The binder covered a largely helical face of the regulatory protein MarR from Gemmatimonadaceae. On this surface, small alanines and a phenylalanine offered nonpolar contact, while charged side chains and an exposed loop offered polar partners. Nothing was measured in a laboratory: every structure and every outcome described here was computed.

Target sequence: MPKRRFETPPLLAFDLLLRTALELDLQLGQALRPAEVTPAQYNVLRILRDAGRQGTACSEIAERLVRPDPDVTRLLDRLEARGFVTRARDTEDRRVVLARITPEGLAVLDKHGAAIAALHAEQFSRLDADEFDTLGALLEKLHGGDR

Starting minibinder, 94 residues: MEELKEIGRRYAERVVEIGEKYADDDDDDMDGYYEEKDELAEEFVREIEKAVEKLPEDIREAFKKLREEGGYSIDTAFFAAAYLIIKYERRKRQ

Predicted complex (target, then binder):
Amino acid sequence: MPKRRFETPPLLAFDLLLRTALELDLQLGQALRPAEVTPAQYNVLRILRDAGRQGTACSEIAERLVRPDPDVTRLLDRLEARGFVTRARDTEDRRVVLARITPEGLAVLDKHGAAIAALHAEQFSRLDADEFDTLGALLEKLHGGDR
Amino acid sequence: MEELKEIGRRYAERVVEIGEKYADDDDDDMDGYYEEKDELAEEFVREIEKAVEKLPEDIREAFKKLREEGGYSIDTAFFAAAYLIIKYERRKRQ
């Protein structure tokens, strides 16, 4: 039972949020073992699926993952080596490199999607629908509403 | 929950089959691939809906609401169904 009088609500909230995020991500990594991709790689694939067949800029991926560009480049290198992603220069601005998900990458998402949905359902099953909405609103407010 | 897992397993098998059908095709044939995947997703969303229809009215209404708020993709259908089934089964065990 935590003693909250000596830890301000903001510090306790930070510790709980960080620990919860790390535990959820660890569970995602365990569930992704049959897919042989990391949570970061899986999230890149979801971002690219959402971007559609046109793909998206590598800098956009870095912003959405909140990761430095070199880390995203390494993630894309590994996904491209496995045939899940392609990269090509944008026809409208050749300084921009666009990443696109391949059919093989889409298959990873679709093949494992039900198991990952079940994991997320279990992770959040302790929350009622109103609590789930409240959590989303609070996190969006904390993030600044840009993502 | 066993029914939903079986739906997911069958969906995954069908996704693999579509991938094999279009293996080694050039980019010009990708419209067919995406069409078949969309049709497959719609088919399996209906399978999920049938499984949810077997549940009490309050669960069915909650599913409809989660879909309206979270989107109509197969991913959101799997999540909404799994989330509600888990809560329903916990409620029954109490």

The binder's first two helices lay against the target around Arg53 and from Pro103 to Lys111. Its fourth helix ran from Ala114 to the loop at Ser125 and Leu127, also reaching Arg49 and Phe132. Each trial mutated the working design, meaning the best binder found up to that point.

## Trial 1: Positions 12 and 79

The predicted affinity of the Ala12→Phe + Phe79→Tyr variant came out far behind the starting design. Binder Ala12 had rested against target Lys111, and Phe79 against target His120, Ala121 and Phe132. The variant could not be placed reliably on the target, and neither mutation could be blamed individually. Both were dropped.

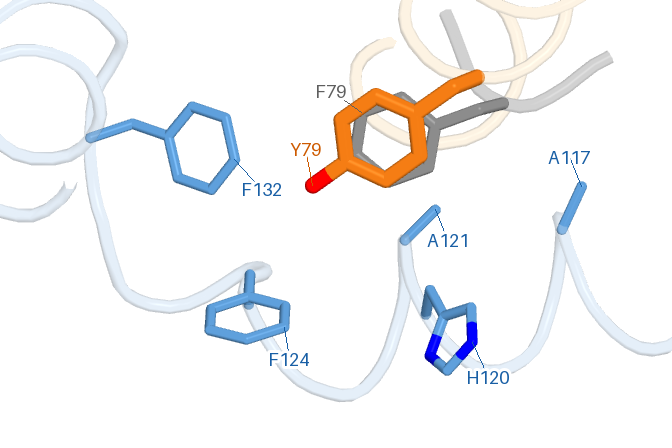
Phe79→Tyr near target His120, Ala121 and Phe132, with the old side chain gray, the new one orange and target residues blue. Here and below, any dashes link polar atoms that lie close in one sampled model; the text counts only contacts that most of the models share.

## Trial 2: Positions 15 and 25

Per the model, binding moved upward after Val15→Ser + Asp25→Ser. In helix 1, valine had touched target Ala107 and Asp110, whereas serine's hydroxyl formed a hydrogen bond to Asp110. Loop position 25 made no lasting target contact in either form. The share of each mutation was unresolved, and both entered the working design.

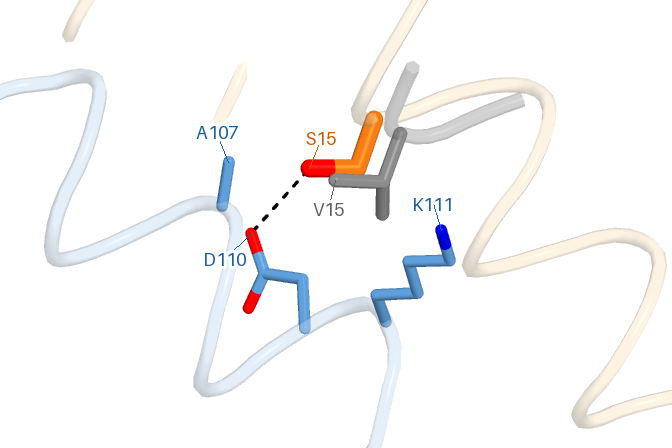
Val15→Ser beside target Ala107, Asp110 and Lys111.

## Trial 3: Position 37

Lys37→Ile appeared, in the prediction, to impair binding. This helix 2 lysine had formed a salt bridge with target Asp110, which isoleucine only grazed, and binder Ser15 lost its hydrogen bond there too. The acidic side chain probably needed a charged partner, and lysine stayed.

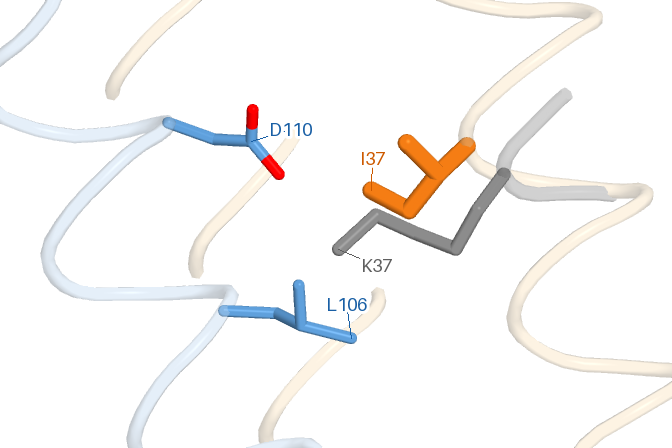
Lys37→Ile with target Leu106 and Asp110.

## Trial 4: Position 79

Following Phe79→Leu, the modelled complex showed impaired binding. Leucine still met target His120 and Ala121 and added Ala117, but it no longer reached Phe132. Nonpolar character alone seemed insufficient at this helix 4 site, so phenylalanine was retained.

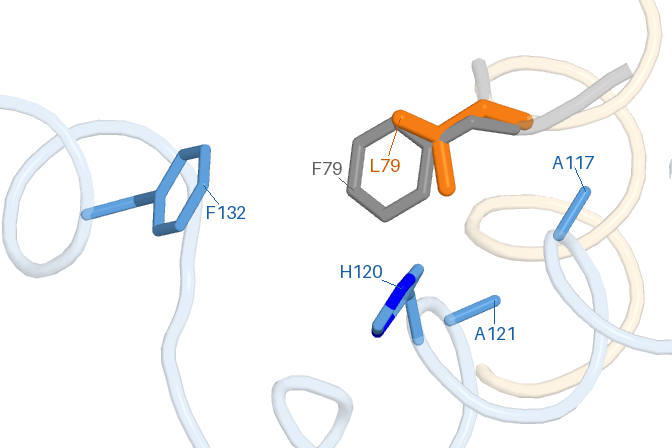
Phe79→Leu among target Ala117, His120, Ala121 and Phe132.

## Trial 5: Position 16

The computed affinity of the Val16→Arg variant came out ahead of the working design. Neither side chain held a steady contact with the target from this helix 1 position, so the contacts did not explain the gain. Arg16 was carried forward.

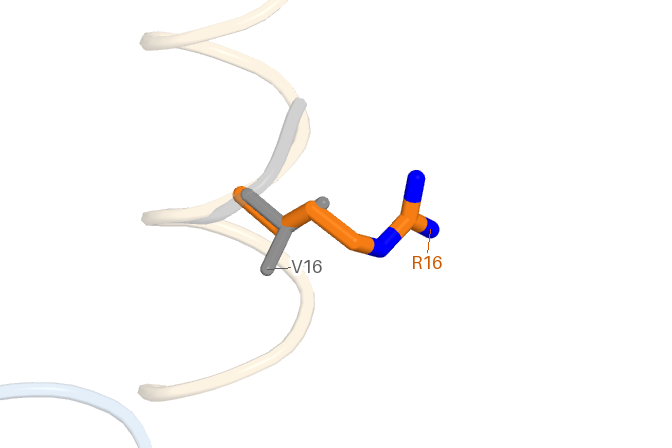
Val16→Arg, with no target residue close enough to be drawn.

## Trial 6: Position 34

After Tyr34→Asp, predicted binding moved sharply downward. The helix 2 tyrosine had lain against target Arg53, and aspartate kept that contact while adding a salt bridge. The ion pair evidently could not replace a broad aromatic ring, which can stack with arginine and support the binder's own fold. Tyrosine stayed.

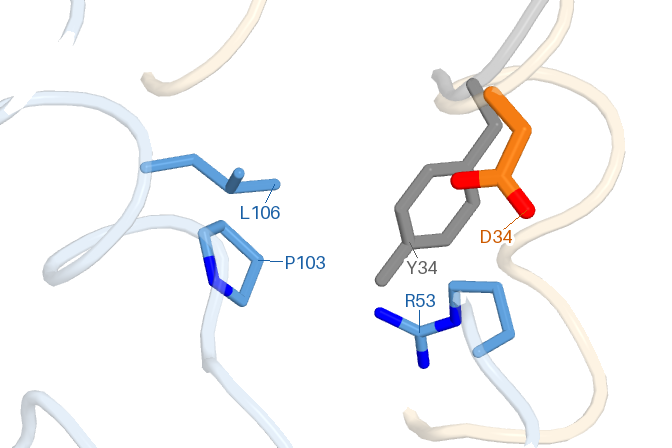
Tyr34→Asp near target Arg53, Pro103 and Leu106.

## Trial 7: Position 23

Ala23→Lys appeared to have no effect on modelled binding. At this helix 1 position, neither alanine nor lysine engaged the target consistently, so the added charge had no evident partner. The mutation was not adopted.

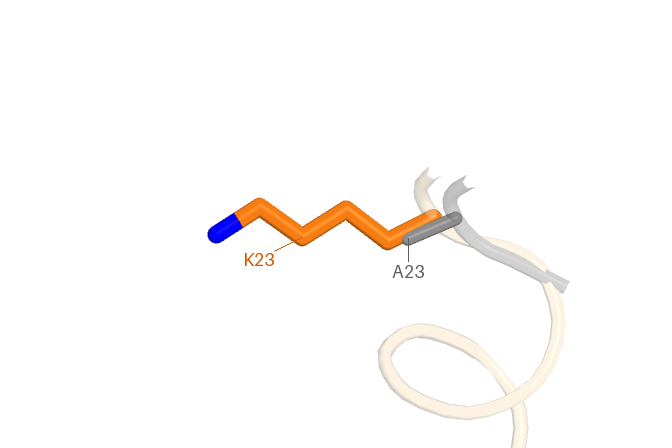
Ala23→Lys, with no target residue within drawing range.

## Trial 8: Position 90

Following Arg90→Gln, the complex showed essentially unchanged binding in the model. Arginine in helix 4 had hydrogen-bonded to target Ser125, and glutamine bonded to that residue's backbone. A neutral polar group seemed to serve equally well, but with no gain, arginine remained.

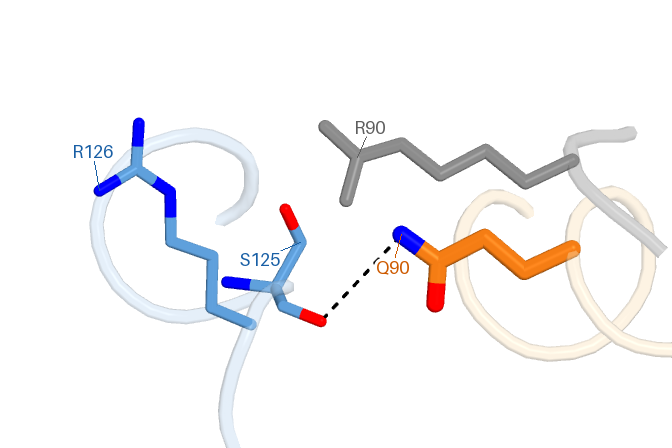
Arg90→Gln beside target Ser125 and Arg126.

## Trial 9: Position 86

The expected affinity of the Ile86→Tyr variant fell far behind the working design. Both side chains contacted target Ala121 and Glu122 from helix 4, so no lost partner accounted for the drop. The long, rigid ring may have fitted poorly where the helices approached closely. Isoleucine was kept.

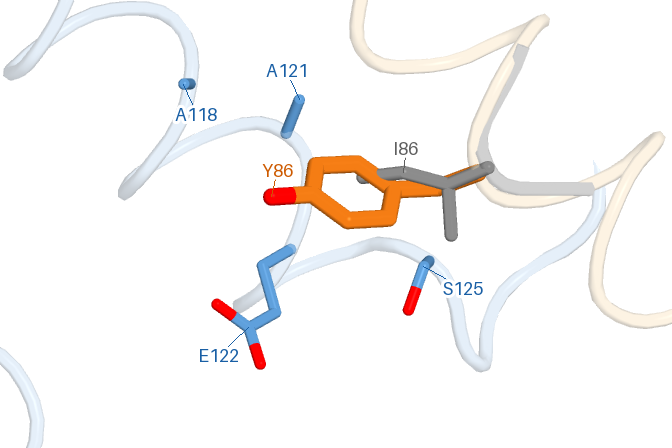
Ile86→Tyr against target Ala118, Ala121, Glu122 and Ser125.

## Trial 10: Position 69

Per the model, Glu69→Ser moved binding upward. The helix 3 glutamate had sat close to target Asp133, whereas neutral serine made no persistent contact, suggesting relief of repulsion between negative charges.

Contacts also shifted elsewhere. Binder Arg16, Met30 and Tyr33 settled against target Lys111, Pro103 and Leu106, respectively, while binder Tyr11 and Ala12 lost contacts and Ser15 lost its hydrogen bond. Ser69 joined the working design.

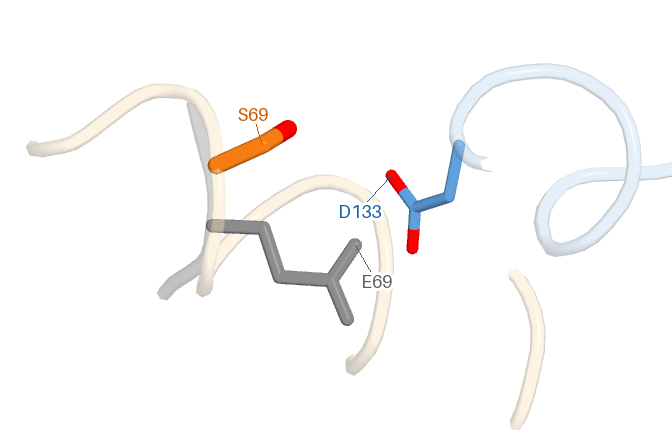
Glu69→Ser near target Asp133.

## Trial 11: Position 15

Ser15→Lys was predicted to impair binding severely. Serine by now only brushed target Asp110, and the lysine variant had no dependable bound arrangement. Despite its complementary charge, the long side chain may have crowded a site where binder Lys37 already paired with Asp110. It was rejected.

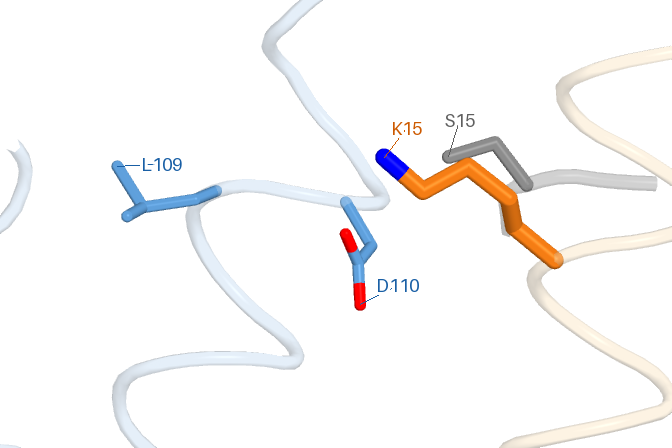
Ser15→Lys, laid onto the earlier design's pose, with target Leu109 and Asp110.

## Trial 12: Position 15

Following Ser15→Val, the computed complex showed about the same binding. The restored valine leaned on target Asp110 more than serine had, while binder Lys37 lost some contact there. In this background, compact size seemed to matter more than a hydroxyl. Serine remained.

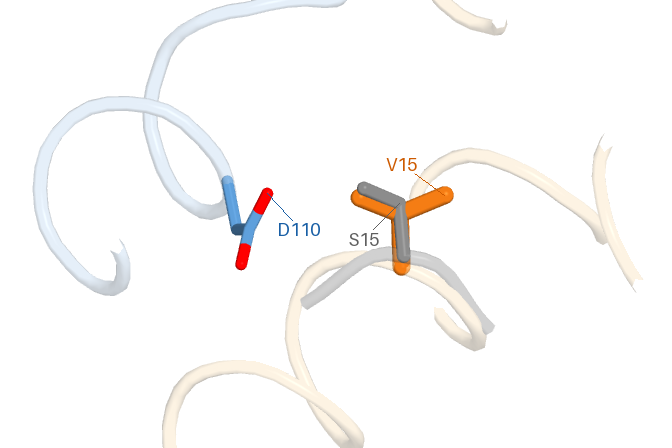
Ser15→Val beside target Asp110.

## Trial 13: Positions 33 and 83

The predicted affinity of the Tyr33→Phe + Tyr83→Asn variant came out far behind the working design. Binder Tyr33 had touched target Leu106 and hydrogen-bonded to Asp110, while phenylalanine, lacking the hydroxyl, met Pro103 instead.

Binder Tyr83 had lain against target Ser125 and Phe132 and hydrogen-bonded to the backbone of Leu127 and Ala129. The shorter asparagine reached only Ala121. Either loss could have contributed, and both tyrosines were retained.

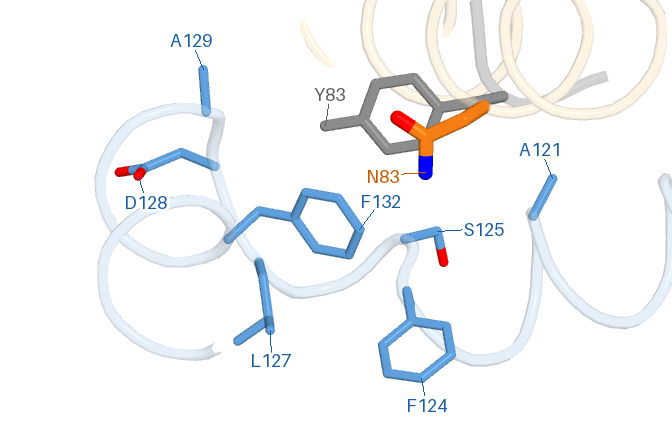
Tyr83→Asn near target Ala121, Phe124, Ser125, Leu127, Ala129 and Phe132.

## Trial 14: Position 79

Modelled binding moved steeply downward after Phe79→Trp. Tryptophan preserved the contacts with target His120, Ala121 and Phe132 and added Ala117, but binder Tyr33 lost its distant hydrogen bond to Asp110. The larger ring may have displaced the binder. Together with the leucine result, this suggested a site closely matched to phenylalanine, which stayed.

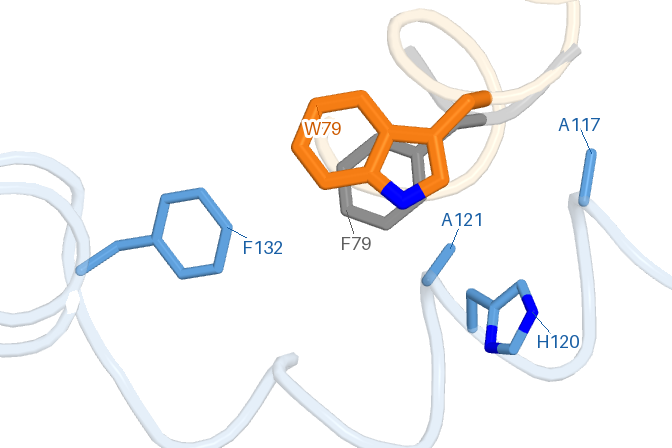
Phe79→Trp among target Ala117, His120, Ala121 and Phe132.

## Trial 15: Position 23

Ala23→Val appeared to weaken predicted binding. Alanine had skimmed target Pro103, Glu104 and Ala107, whereas valine made no stable contact, and binder Tyr33 again lost its bond to Asp110. Since the longer lysine had been tolerated earlier, valine's branched shape, less suited to a helix, was a likelier cause than size. Alanine was kept.

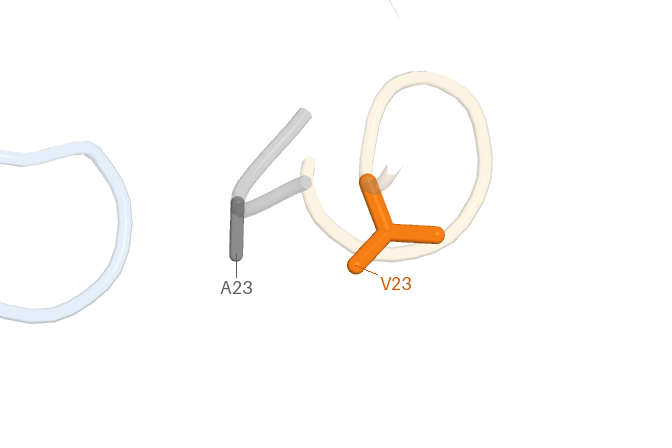
Ala23→Val, with the old binder laid onto the new pose and no target residue near enough to be drawn.

## Trial 16: Position 27

Following Asp27→Tyr, the modelled complex showed little change in binding. The backbone of this helix 2 aspartate had hydrogen-bonded to target Arg53. Tyrosine instead bonded to target Thr86 and lay against Thr102 and Pro103. The exchange apparently balanced out and was not adopted.

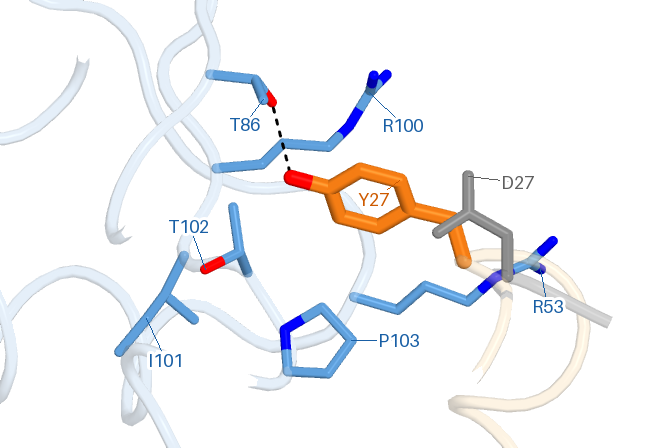
Asp27→Tyr near target Arg53, Thr86, Thr102 and Pro103.

## Trial 17: Position 33

The computed affinity of the Tyr33→Gln variant came out behind the working design. Like phenylalanine before it, glutamine touched target Pro103 and gave up both Leu106 and the hydrogen bond to Asp110. Tyrosine's combination of a ring and a terminal hydroxyl seemed to suit these neighboring nonpolar and acidic residues, and it was retained.

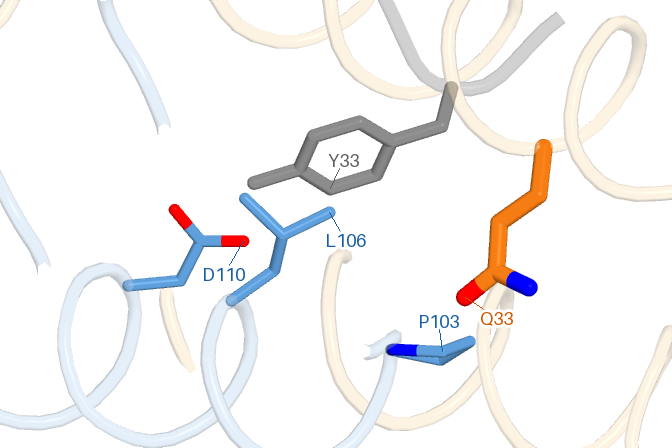
Tyr33→Gln with target Pro103, Leu106 and Asp110.

## The resulting design

The best design was the one from trial 10, carrying Val15→Ser + Val16→Arg + Asp25→Ser + Glu69→Ser. Its interface was modelled with confidence, and its predicted binding far exceeded that of the starting design.

Final sequence: MEELKEIGRRYAERSREIGEKYADSDDDDMDGYYEEKDELAEEFVREIEKAVEKLPEDIREAFKKLRESGGYSIDTAFFAAAYLIIKYERRKRQ

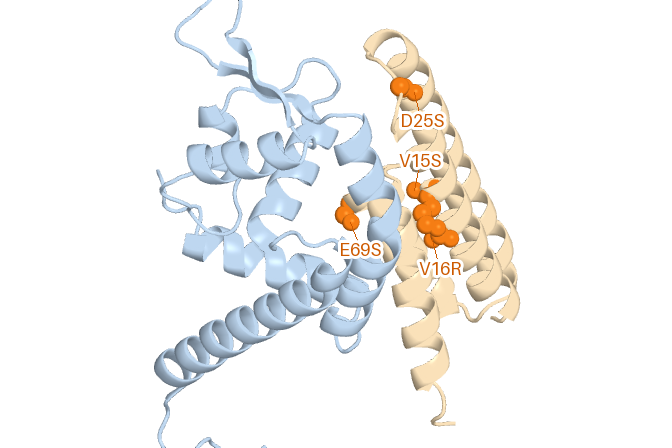
The whole final complex, with the target pale blue, the binder pale orange and side chains differing from the start as orange spheres.

## What the target wanted

On binder helix 4, the predictions favored Phe79 against target His120, Ala121 and Phe132, and compact, nonpolar Ile86 over Ala121 and Glu122. Tyr83 bonded to the target's loop backbone, though it was never mutated alone. Position 90 accepted either arginine or glutamine beside Ser125.

On helix 2, they favored Tyr33 and positively charged Lys37 at target Asp110, with aromatic Tyr34 against Arg53. Binder Asp31 and Asp75 formed salt bridges with target Arg53 and Arg49 but went untested. Position 15 suited a small residue, position 16 favored arginine over valine for unclear reasons, and position 69 did better with neutral serine near target Asp133.

The predictions argued against an acid at binder position 69, lysine at 15, valine at 23, tyrosine at 86, and either leucine or tryptophan at 79. They also disfavored trading the ring of Tyr34 for a salt bridge: a new contact was no assurance of a gain when a well-fitting side chain was given up to make it.